The starting design is an antibody Fv against a bacterial dTDP-4-dehydrorhamnose 3,5-epimerase. Its heavy chain sits mainly over target loops, while its light chain rests largely on the neighboring strands. All the structures and binding changes here come from computation, and none has been measured at the bench.

Target: MIKGVMLTPLSIVPVPEGDVLHAIRADSPGFRDFGEAYFSTVGHGRVKAWKRHRRMTLNIVVPVGEILFAIHDDREGSVSRGQTQSVILSRDNYRRLTVAPGLWMGFQGLEEGLNLLLNVADLMHDPAEADRLAPEAIAFDWETT

Starting design: VH: QVQLQESGPGLVKPSETLSLTCTVSGFSVGDYALHWVRQAPGKGLEWLGVINSRGKTYYNTPFTSRLTISVDTSKNQFSLKLSSVTAADTAVYYCARQDFPGGLHWGQGTLVTVSS VL: EIVLTQSPDFQSVTPKEKVTITCRASQSVQFFLHWYQQKPDQSPKLLIKHADTLESGIPSRFSGSGSGTDFTLTINSLEAEDAATYYCQQNVSPRLTFGQGTKLEIK

Modelled complex:
């Protein structure tokens, strides 16, 4: 387990008119502050990788579709340095992923239809705060489509 | 309010296909991962497989050639078919729903005996 | 496959005693480990979810602990109605596995 990666169980509340999928509360594990929230999509088999936030904590849920997340730790002095961890999120594996600052993250859409994540970040978007690497710069076996 | 109820024949002959239906109420079969689990007399729980909300199936390895799990959303049911049964397939069969947060919500179970 | 190994397989216990049951996973399941109680001729009943969270309606004498690969179910001050078989179960992946079970009987 990479230091700074956390999975929090989430609730789906059945309602005849349509279920309620919980996401995050101010007292939730992994919540630090509210900066912004946004949705991101990724097509079937498509990969968005790699991005590292220098200061932002991510809190991610996947209410529609299925997305594979890969997290890589190259932080100096980290007890988990050199490790890569993956997790699949969906309504059928309904959990919130928290990613601490300094970790590389990529993700891949696994569903043929819509793959939708929600990110609730503790900071507003700032392009100068993020770093990027090409997908092949960190070794990871993405799923074959 | 959430309920799952297994139904099907209690006696199946060797080499035939065991067929069970789980009828659910209080939720839609299309919205949840739905499991079959069995328990041979005096033995532990054995996971057989799952069908998820998108219709994708995962089967326990020993059963991949014999097991089919399917869903019928119009009847709010899902089913199990296990082909080429032997006496070793005699068990109580449970259907179950994956709850969030965590754990399974179980049906009452149905005994299926495989005997000539 | 993630193998869950429980210990002990069987234990004869006296009411009011503290009982401890362990579950060891062959690889990390983080805290996605659940405990069930099954009485004869009944369906399993969820006791503990996510290693340590007591399910609604379960007596407080039940508790769970652990994370990763090593987990414990504890019954403080056992009652006669707690005679049953107990199972651990993981769902870190879509492929579920159960421990082999621990049967508790009253002396």
């Amino acid at each position: 387990m990479i230091k700074g990666v956390m999975l929090t169980p989430l609730s789906i509340v059945p309602v005849p008119e349509g279920d309620v999928l919980h996401a995050i509360r101010a007292d939730s594990p992994g919540f630090r502050d509210f900066g912004e929230a946004y949705f991101s999509t990724v097509g079937h088999g498509r990969v968005k990788a790699w991005k590292r936030h220098r200061r932002m904590t991510l809190n991610i849920v996947v209410p529609v579709g299925e997305i594979l997340f890969a997290i890589h730790d190259d932080r100096e002095g980290s007890v988990s340095r050199g490790q890569t961890q993956s997790v699949i999120l969906s309504r059928d594996n309904y959990r919130r992923l928290t990613v601490a600052p300094g970790l590389w993250m990529g993700f891949q859409g696994l569903e043929e239809g819509l793959n939708l994540l929600l990110n609730v970040a503790d900071l507003m978007h700032d392009p100068a705060e993020a770093d990027r690497l090409a997908p092949e710069a960190i070794a990871f076996d993405w799923e074959t489509t | 309010q959430v309920q799952l109820q297994e139904s099907g024949p209690g006696l199946v002959k060797p080499s035939e296909t065991l067929s069970l239906t789980c009828t659910v109420s209080g939720f839609s079969v299309g919205d949840y991962a739905l499991h079959w689990v069995r328990q041979a007399p005096g033995k532990g729980l054995e996971w057989l497989g799952v069908i998820n909300s998108r219709g994708k199936t995962y089967y326990n390895t020993p059963f991949t050639s014999r097991l089919t799990i399917s869903v019928d959303t119009s009847k709010n049911q899902f089913s199990l078919k296990l082909s080429s049964v032997t006496a070793a397939d005699t068990a109580v069969y449970y259907c179950a729903r994956q709850d969030f947060p965590g754990g399974l919500h179980w049906g009452q179970g149905t005994l299926v005996t495989v005997s000539s | 496959e993630i193998v869950l190994t429980q210990s002990p397989d069987f234990q004869s216990v006296t009411p009011k005693e503290k009982v401890t049951i362990t579950c060891r996973a062959s690889q990390s399941v983080q805290f996605f480990l659940h405990w069930y109680q099954q009485k004869p001729d009944q369906s399993p009943k969820l006791l503990i979810k996510h290693a340590d969270t007591l399910e609604s309606g379960i007596p407080s004498r039940f508790s769970g602990s652990g994370s990763g690969t090593d987990f414990t179910l504890t019954i403080n001050s056992l009652e006669a109605e707690d005679a049953a078989t107990y199972y651990c179960q993981q769902n870190v992946s879509p492929r579920l596995t159960f421990g082999q079970g621990t049967k508790l009987e009253i002396k």

Numbering runs sequentially along each chain, without an antibody scheme. In CDR-H2, heavy-chain N52, S53 and R54 gather around target D92, with the arginine also reaching target E66 and E111. In CDR-H3, heavy-chain F100 and P101 lie against the target's S11–I12 loop. Light-chain F31, F32 and H50 cover target L7 and P9, while light-chain N91 and V92 hydrogen-bond to target R95. Each round mutates the best design so far, which I'll call the parent sequence.

Round 1 is V to Y at light-chain position 92, where valine makes a backbone hydrogen bond to target R95. If I had to sum up the prediction in a word, it'd be neutral, so the parent sequence stays. Tyrosine keeps that bond and adds packing on target L7, but heavy-chain R54 loses its salt bridges to target E66 and D92. The gains and losses may cancel.

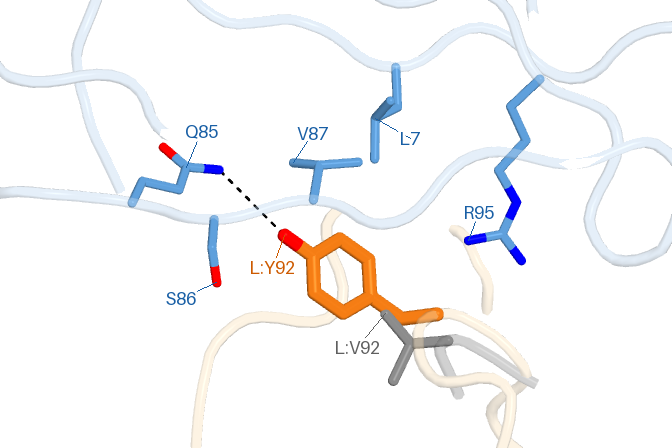
Light-chain V to Y at position 92 near target L7 and R95, with the old side chain gray, the new one orange and target residues blue. Dashes in these pictures mark polar contacts in a single prediction; the text counts only contacts that most of the models share.

Round 2 is F to I at heavy-chain position 100. Phenylalanine touches target S11, I12, D92, N93 and Y94, and shares a backbone hydrogen bond with I12. Carrying this mutation, the modelled complex appears far more stable, and the variant becomes the parent sequence. Isoleucine touches only target I12 and D92, but heavy-chain N52 gains a hydrogen bond to target E111, and light-chain P94 meets target I88. The smaller, branched side chain may let the whole Fv seat better.

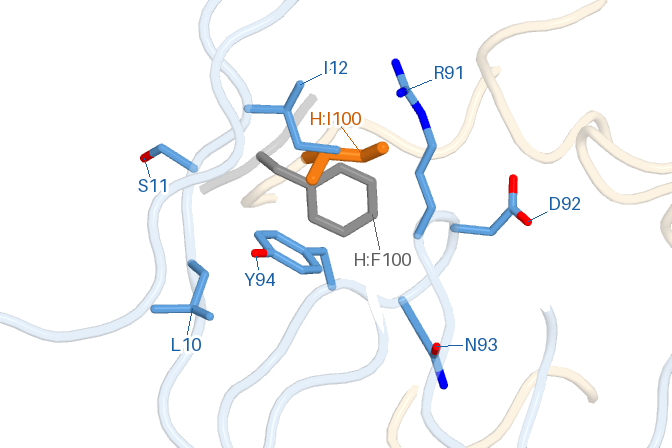
Heavy-chain F to I at position 100, with target S11, I12, D92, N93 and Y94.

Round 3 tries I to G at heavy-chain position 100, removing the side chain that rests on target I12 and D92. In silico, affinity falls sharply relative to the parent sequence. Glycine only grazes target D92, N93 and Y94, and heavy-chain P101 shifts from target S11 to P9 and N93. Lost nonpolar packing and a floppier loop are both plausible causes.

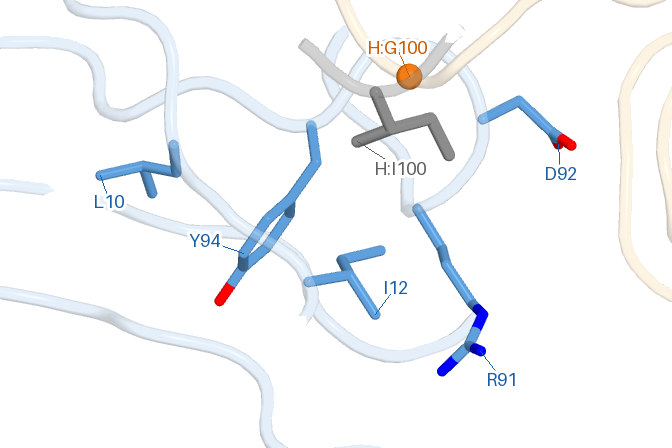
Heavy-chain I to G at position 100, with target I12, D92 and Y94.

Round 4 is S to N at light-chain position 93, where serine has no consistent partner on the target. The mutation leaves the predicted hold about as it was, and it isn't kept. Asparagine does hydrogen-bond to the backbone of target I88, but that may only repay the cost of pulling polar groups out of water.

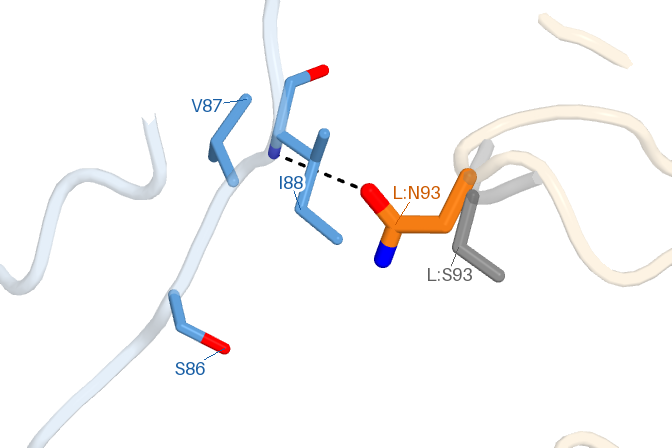
Light-chain S to N at position 93, with target S86, V87 and I88.

Round 5 is I to M at heavy-chain position 100, again changing the contact with target I12 and D92. Against the parent sequence, this is predicted to make a much poorer binder. Methionine touches the same residues, so the contacts don't explain the drop. My guess is that its flexible, unbranched chain fits less snugly.

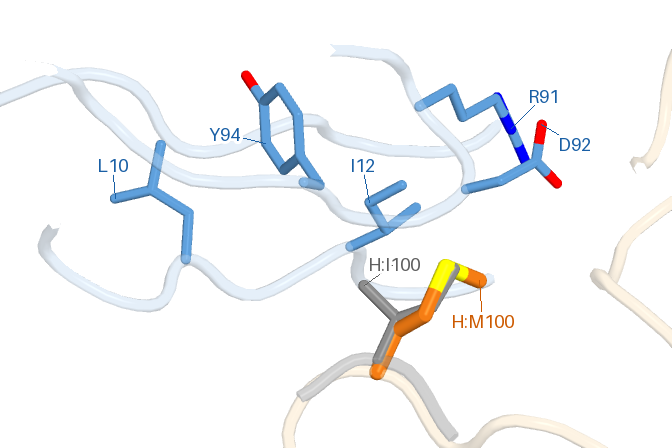
Heavy-chain I to M at position 100, with target L10, I12 and D92.

Round 6 is I to K at heavy-chain position 100, replacing that same isoleucine beside target I12 and D92. Once lysine is introduced, the Fv is expected to bind far more weakly. No reliable bound arrangement emerges, so I can't describe new contacts. Even with an aspartate nearby, a long, charged side chain probably suits this partly nonpolar spot badly.

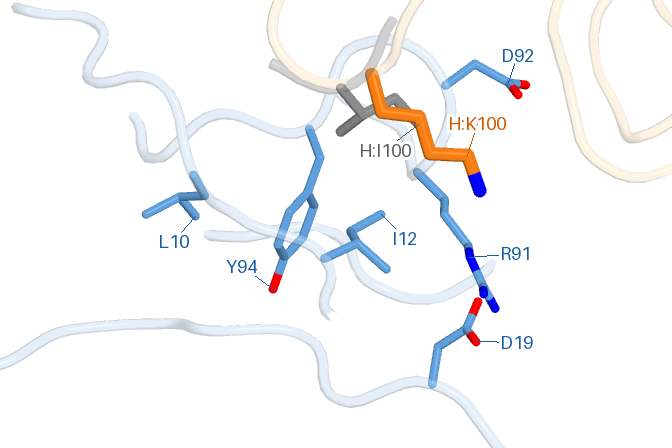
Heavy-chain I to K at position 100, with target I12, D19 and D92.

Round 7 combines two light-chain mutations, F to Y at position 32 and P to Y at position 94. The phenylalanine lies on target L7, P9 and R95, and the proline on target I88. My short summary of the prediction is much worse. The docking is too uncertain to interpret. Burying a new hydroxyl or reshaping CDR-L3 could each be costly, and this pair doesn't separate them.

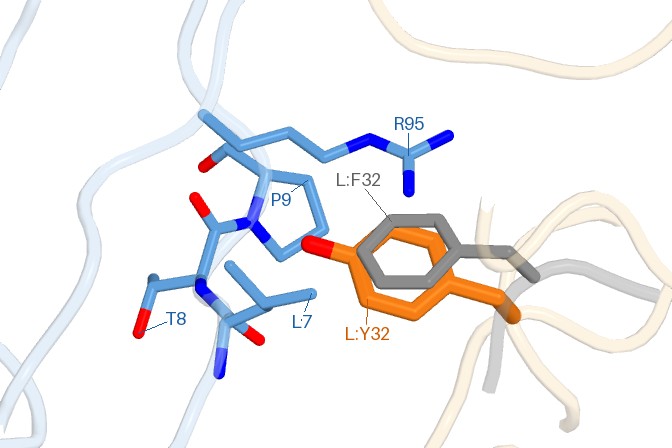
Light-chain F to Y at position 32, with target L7, P9 and R95.

Round 8 changes the heavy chain twice, S to T at position 53 and R to D at position 54. Serine hydrogen-bonds to target D92, while arginine contacts target G65 and forms a salt bridge with E111. With both mutations, the computed complex appears far less stable than the parent sequence's, and its geometry is unreliable. Aspartate could be repelled by this acidic patch, though threonine's extra methyl may also contribute.

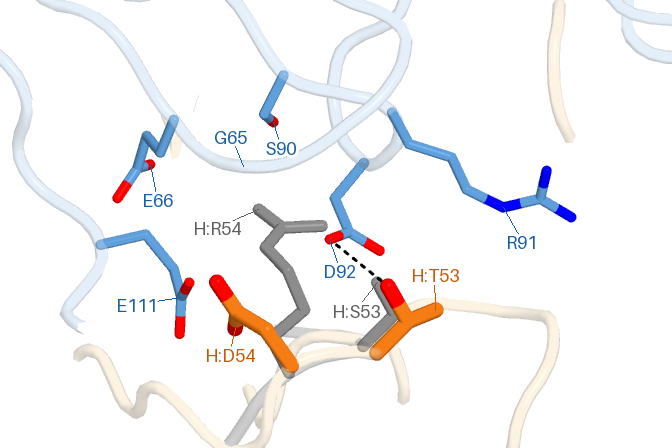
Heavy-chain S to T at position 53 and R to D at position 54, with target E66, D92 and E111.

Round 9 is P to G at heavy-chain position 101, where proline leans on target S11. The variant's computed affinity declines steeply. Glycine makes no lasting target contact, and a new hydrogen bond from heavy-chain Q98 to the backbone of target D92 doesn't compensate. Proline probably supplies both a packing surface and stiffness in CDR-H3.

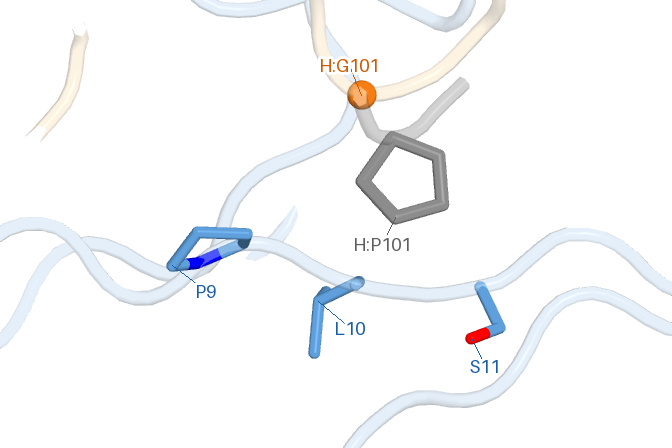
Heavy-chain P to G at position 101, with target P9, L10 and S11.

Round 10 is S to I at heavy-chain position 53, where serine bonds to target D92 through both backbone and side chain. The mutation leaves the modelled grip much looser than the parent sequence's. Isoleucine keeps the backbone bond and packs against the aspartate, but has no hydroxyl to offer it. Hydrogen bonds from heavy-chain A33 to target D92 and from heavy-chain N52 to target E111 also vanish. Covering a carboxylate while removing its polar partners is the likely penalty.

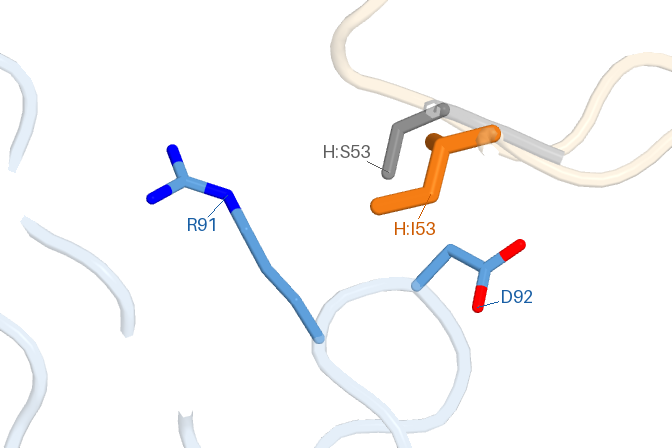
Heavy-chain S to I at position 53, with target R91 and D92.

Round 11 pairs R to S at heavy-chain position 54 with V to Y at light-chain position 92. The arginine engages target G65 and E111, and the valine's backbone bonds to target R95. Against the parent sequence, the pair is predicted to give a better binder, and both mutations carry forward.

Serine hydrogen-bonds to target E111. Tyrosine keeps the bond to target R95, lies against L7 and V87, and hydrogen-bonds to Q85 and the S86 backbone. Those contacts look useful, but the same tyrosine is neutral in round 1. Its value may depend on the heavy-chain background, and I can't credit either mutation alone.

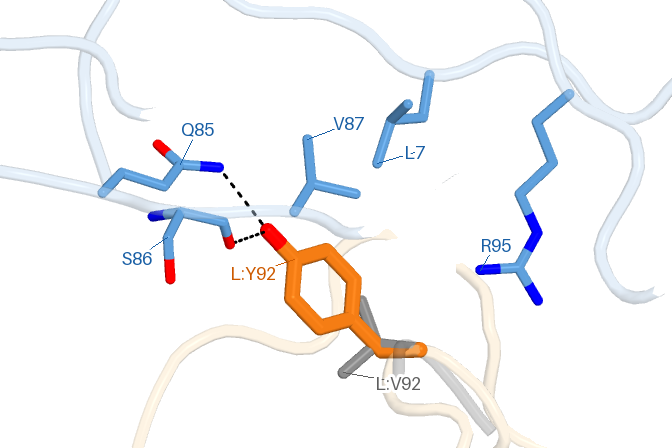
Light-chain V to Y at position 92, with target L7, Q85, S86, V87 and R95.

Round 12 is Y to Q at light-chain position 92, swapping out the ring that reaches target L7, Q85, S86 and V87. Once glutamine is in, the Fv becomes a weaker binder in the model. Only the backbone bond to target R95 survives at this position, suggesting that a flexible amide can't stand in for a broad ring with a well-placed hydroxyl.

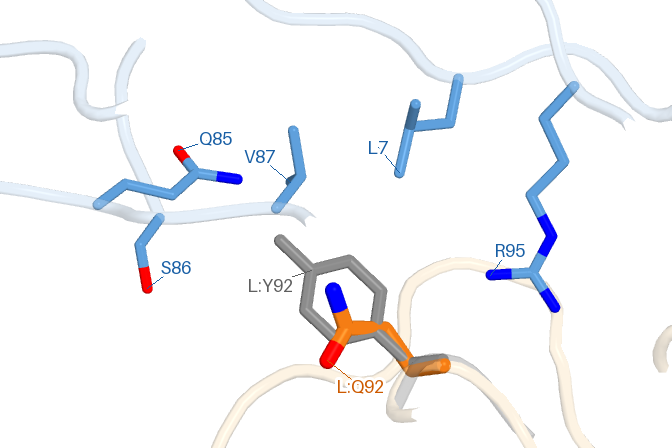
Light-chain Y to Q at position 92, with target L7, Q85 and V87.

Round 13 is P to R at heavy-chain position 101, where proline now touches target L10 and S11. Put briefly, the predicted result is far worse. Despite its reach, arginine finds no steady partner. Since glycine also fares badly here, proline's particular shape and backbone constraint seem to matter more than size.

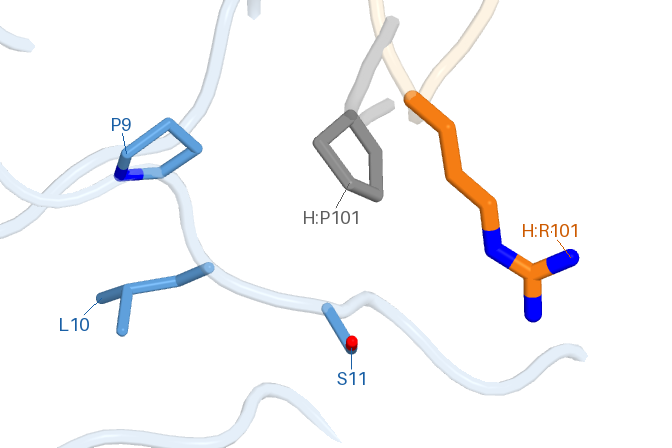
Heavy-chain P to R at position 101, with target P9, L10 and S11.

Round 14 is S to T at heavy-chain position 54, whose serine hydrogen-bonds to target E111. Carrying threonine, the modelled complex appears about as stable as the parent sequence's, so serine stays. Threonine preserves the bond, and both it and heavy-chain K56 pack against that glutamate. The shared hydroxyl probably does the useful work, with the methyl merely tolerated.

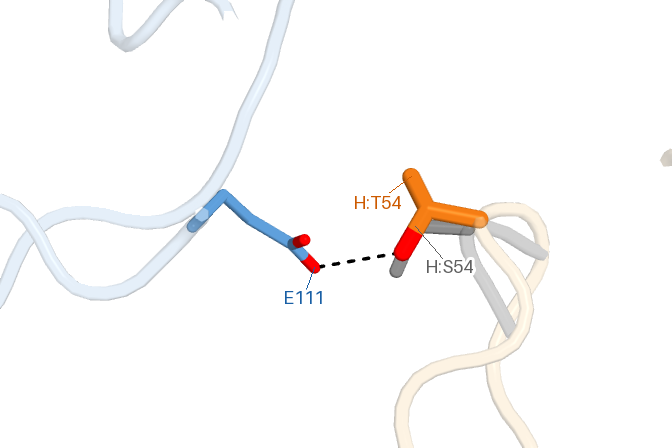
Heavy-chain S to T at position 54, with target E111.

Round 15 makes two heavy-chain mutations, A to H at position 33 and I to V at position 100. Alanine touches target D92 and bonds to it through the backbone, while isoleucine contacts target I12 and D92. In silico, affinity drops far below that of the parent sequence, with no trustworthy placement of the Fv. Histidine might crowd the aspartate, or valine might leave a gap, but neither effect is isolated.

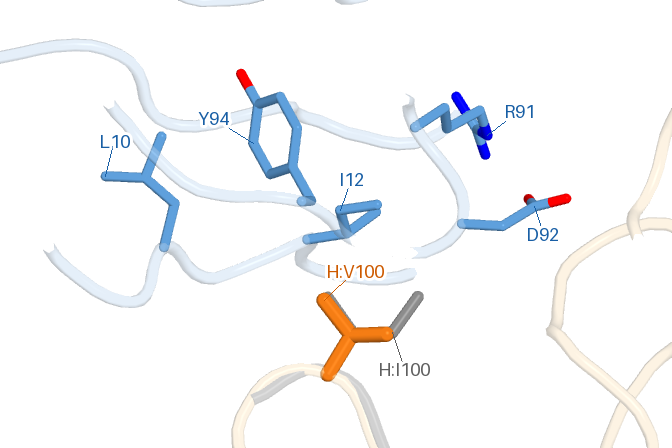
Heavy-chain I to V at position 100, with target I12, D92 and Y94.

Round 16 is Y to A at light-chain position 92, trimming the side chain that spans target L7 and Q85 through V87. This leaves the predicted hold looser than the parent sequence's. Alanine just brushes target R95. Together with the glutamine result, that suggests the tyrosine side chain contributes in this background.

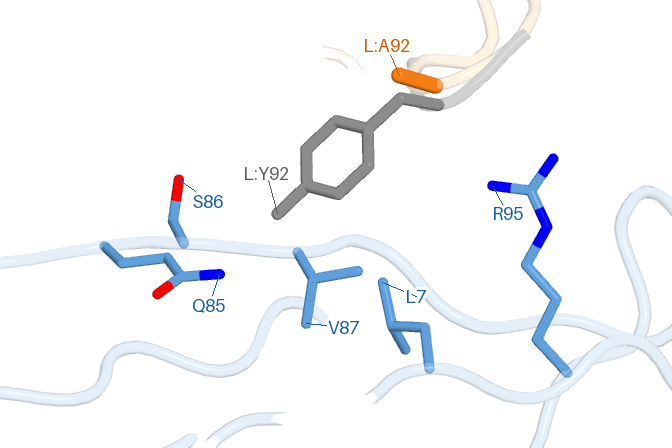
Light-chain Y to A at position 92, with target L7, V87 and R95.

Round 17 is Q to D at light-chain position 30. Glutamine hydrogen-bonds to the backbone of target V5 and L7, and also rests against L7. Compared with the parent sequence, the variant is predicted to be a better binder, and it is kept.

Aspartate retains the packing on target L7 but neither hydrogen bond. Light-chain N91 trades its bonds to target R95 for a backbone bond to target N93, light-chain Y92 adds packing on target S86, and heavy-chain A33 loses its bond to target D92. These contacts don't clearly explain the gain, though a small resettling of the interface might.

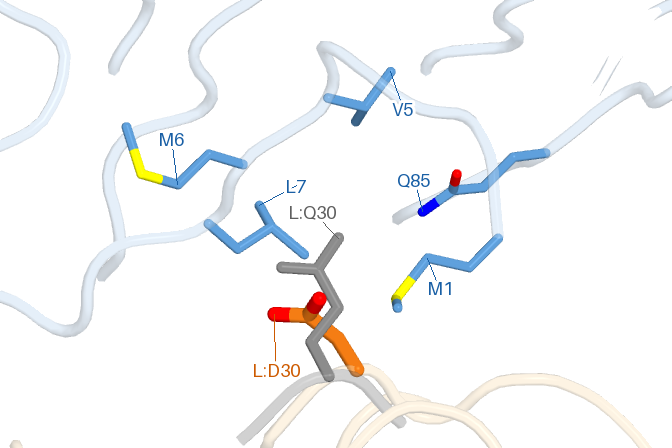
Light-chain Q to D at position 30, with target M1, V5, L7 and Q85.

That variant ranks highest in the series, with predicted binding far better than the starting design's. Its heavy chain carries R to S at position 54 and F to I at position 100. Its light chain carries Q to D at position 30 and V to Y at position 92.

Final design: VH: QVQLQESGPGLVKPSETLSLTCTVSGFSVGDYALHWVRQAPGKGLEWLGVINSSGKTYYNTPFTSRLTISVDTSKNQFSLKLSSVTAADTAVYYCARQDIPGGLHWGQGTLVTVSS VL: EIVLTQSPDFQSVTPKEKVTITCRASQSVDFFLHWYQQKPDQSPKLLIKHADTLESGIPSRFSGSGSGTDFTLTINSLEAEDAATYYCQQNYSPRLTFGQGTKLEIK

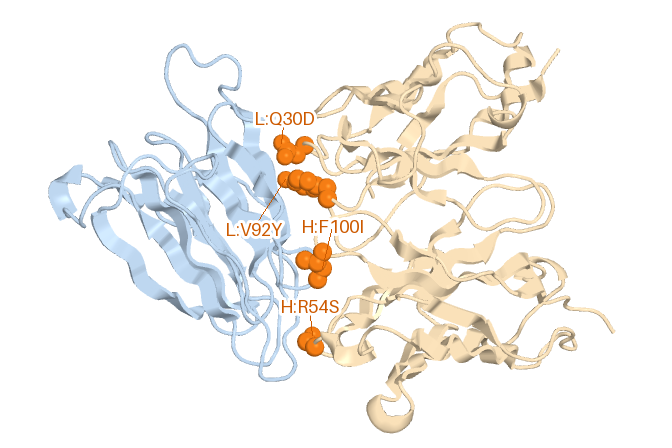
The whole final complex, with the target pale blue, the binder pale orange and the side chains that differ from the start as orange spheres.

For this target, the predictions favor a close fit around target D92 and I12. Heavy-chain position 100 does best with isoleucine, far ahead of phenylalanine, methionine, glycine or lysine. Heavy-chain position 101 favors proline against target S11, and heavy-chain position 53 favors a small hydrogen-bond donor, serine, facing target D92. At heavy-chain position 54, either serine or threonine can supply a hydroxyl to target E111. Nearby, heavy-chain K56 and Y58 engage target E66 in the final model, though neither is varied.

On the strand side, the predictions favor tyrosine at light-chain position 92, at least alongside heavy-chain I100 and S54, with its ring on target L7 and V87 and hydrogen bonds to Q85 and S86. They also prefer aspartate to glutamine at light-chain position 30.

The changes they disfavor are glycine or long, positively charged residues at heavy-chain positions 100 and 101, a bulky nonpolar residue at heavy-chain position 53, and loss of the ring at light-chain position 92. I'd also keep heavy-chain A33 and light-chain F32 and P94, and avoid an acid at heavy-chain position 54, although that evidence comes only from paired mutations.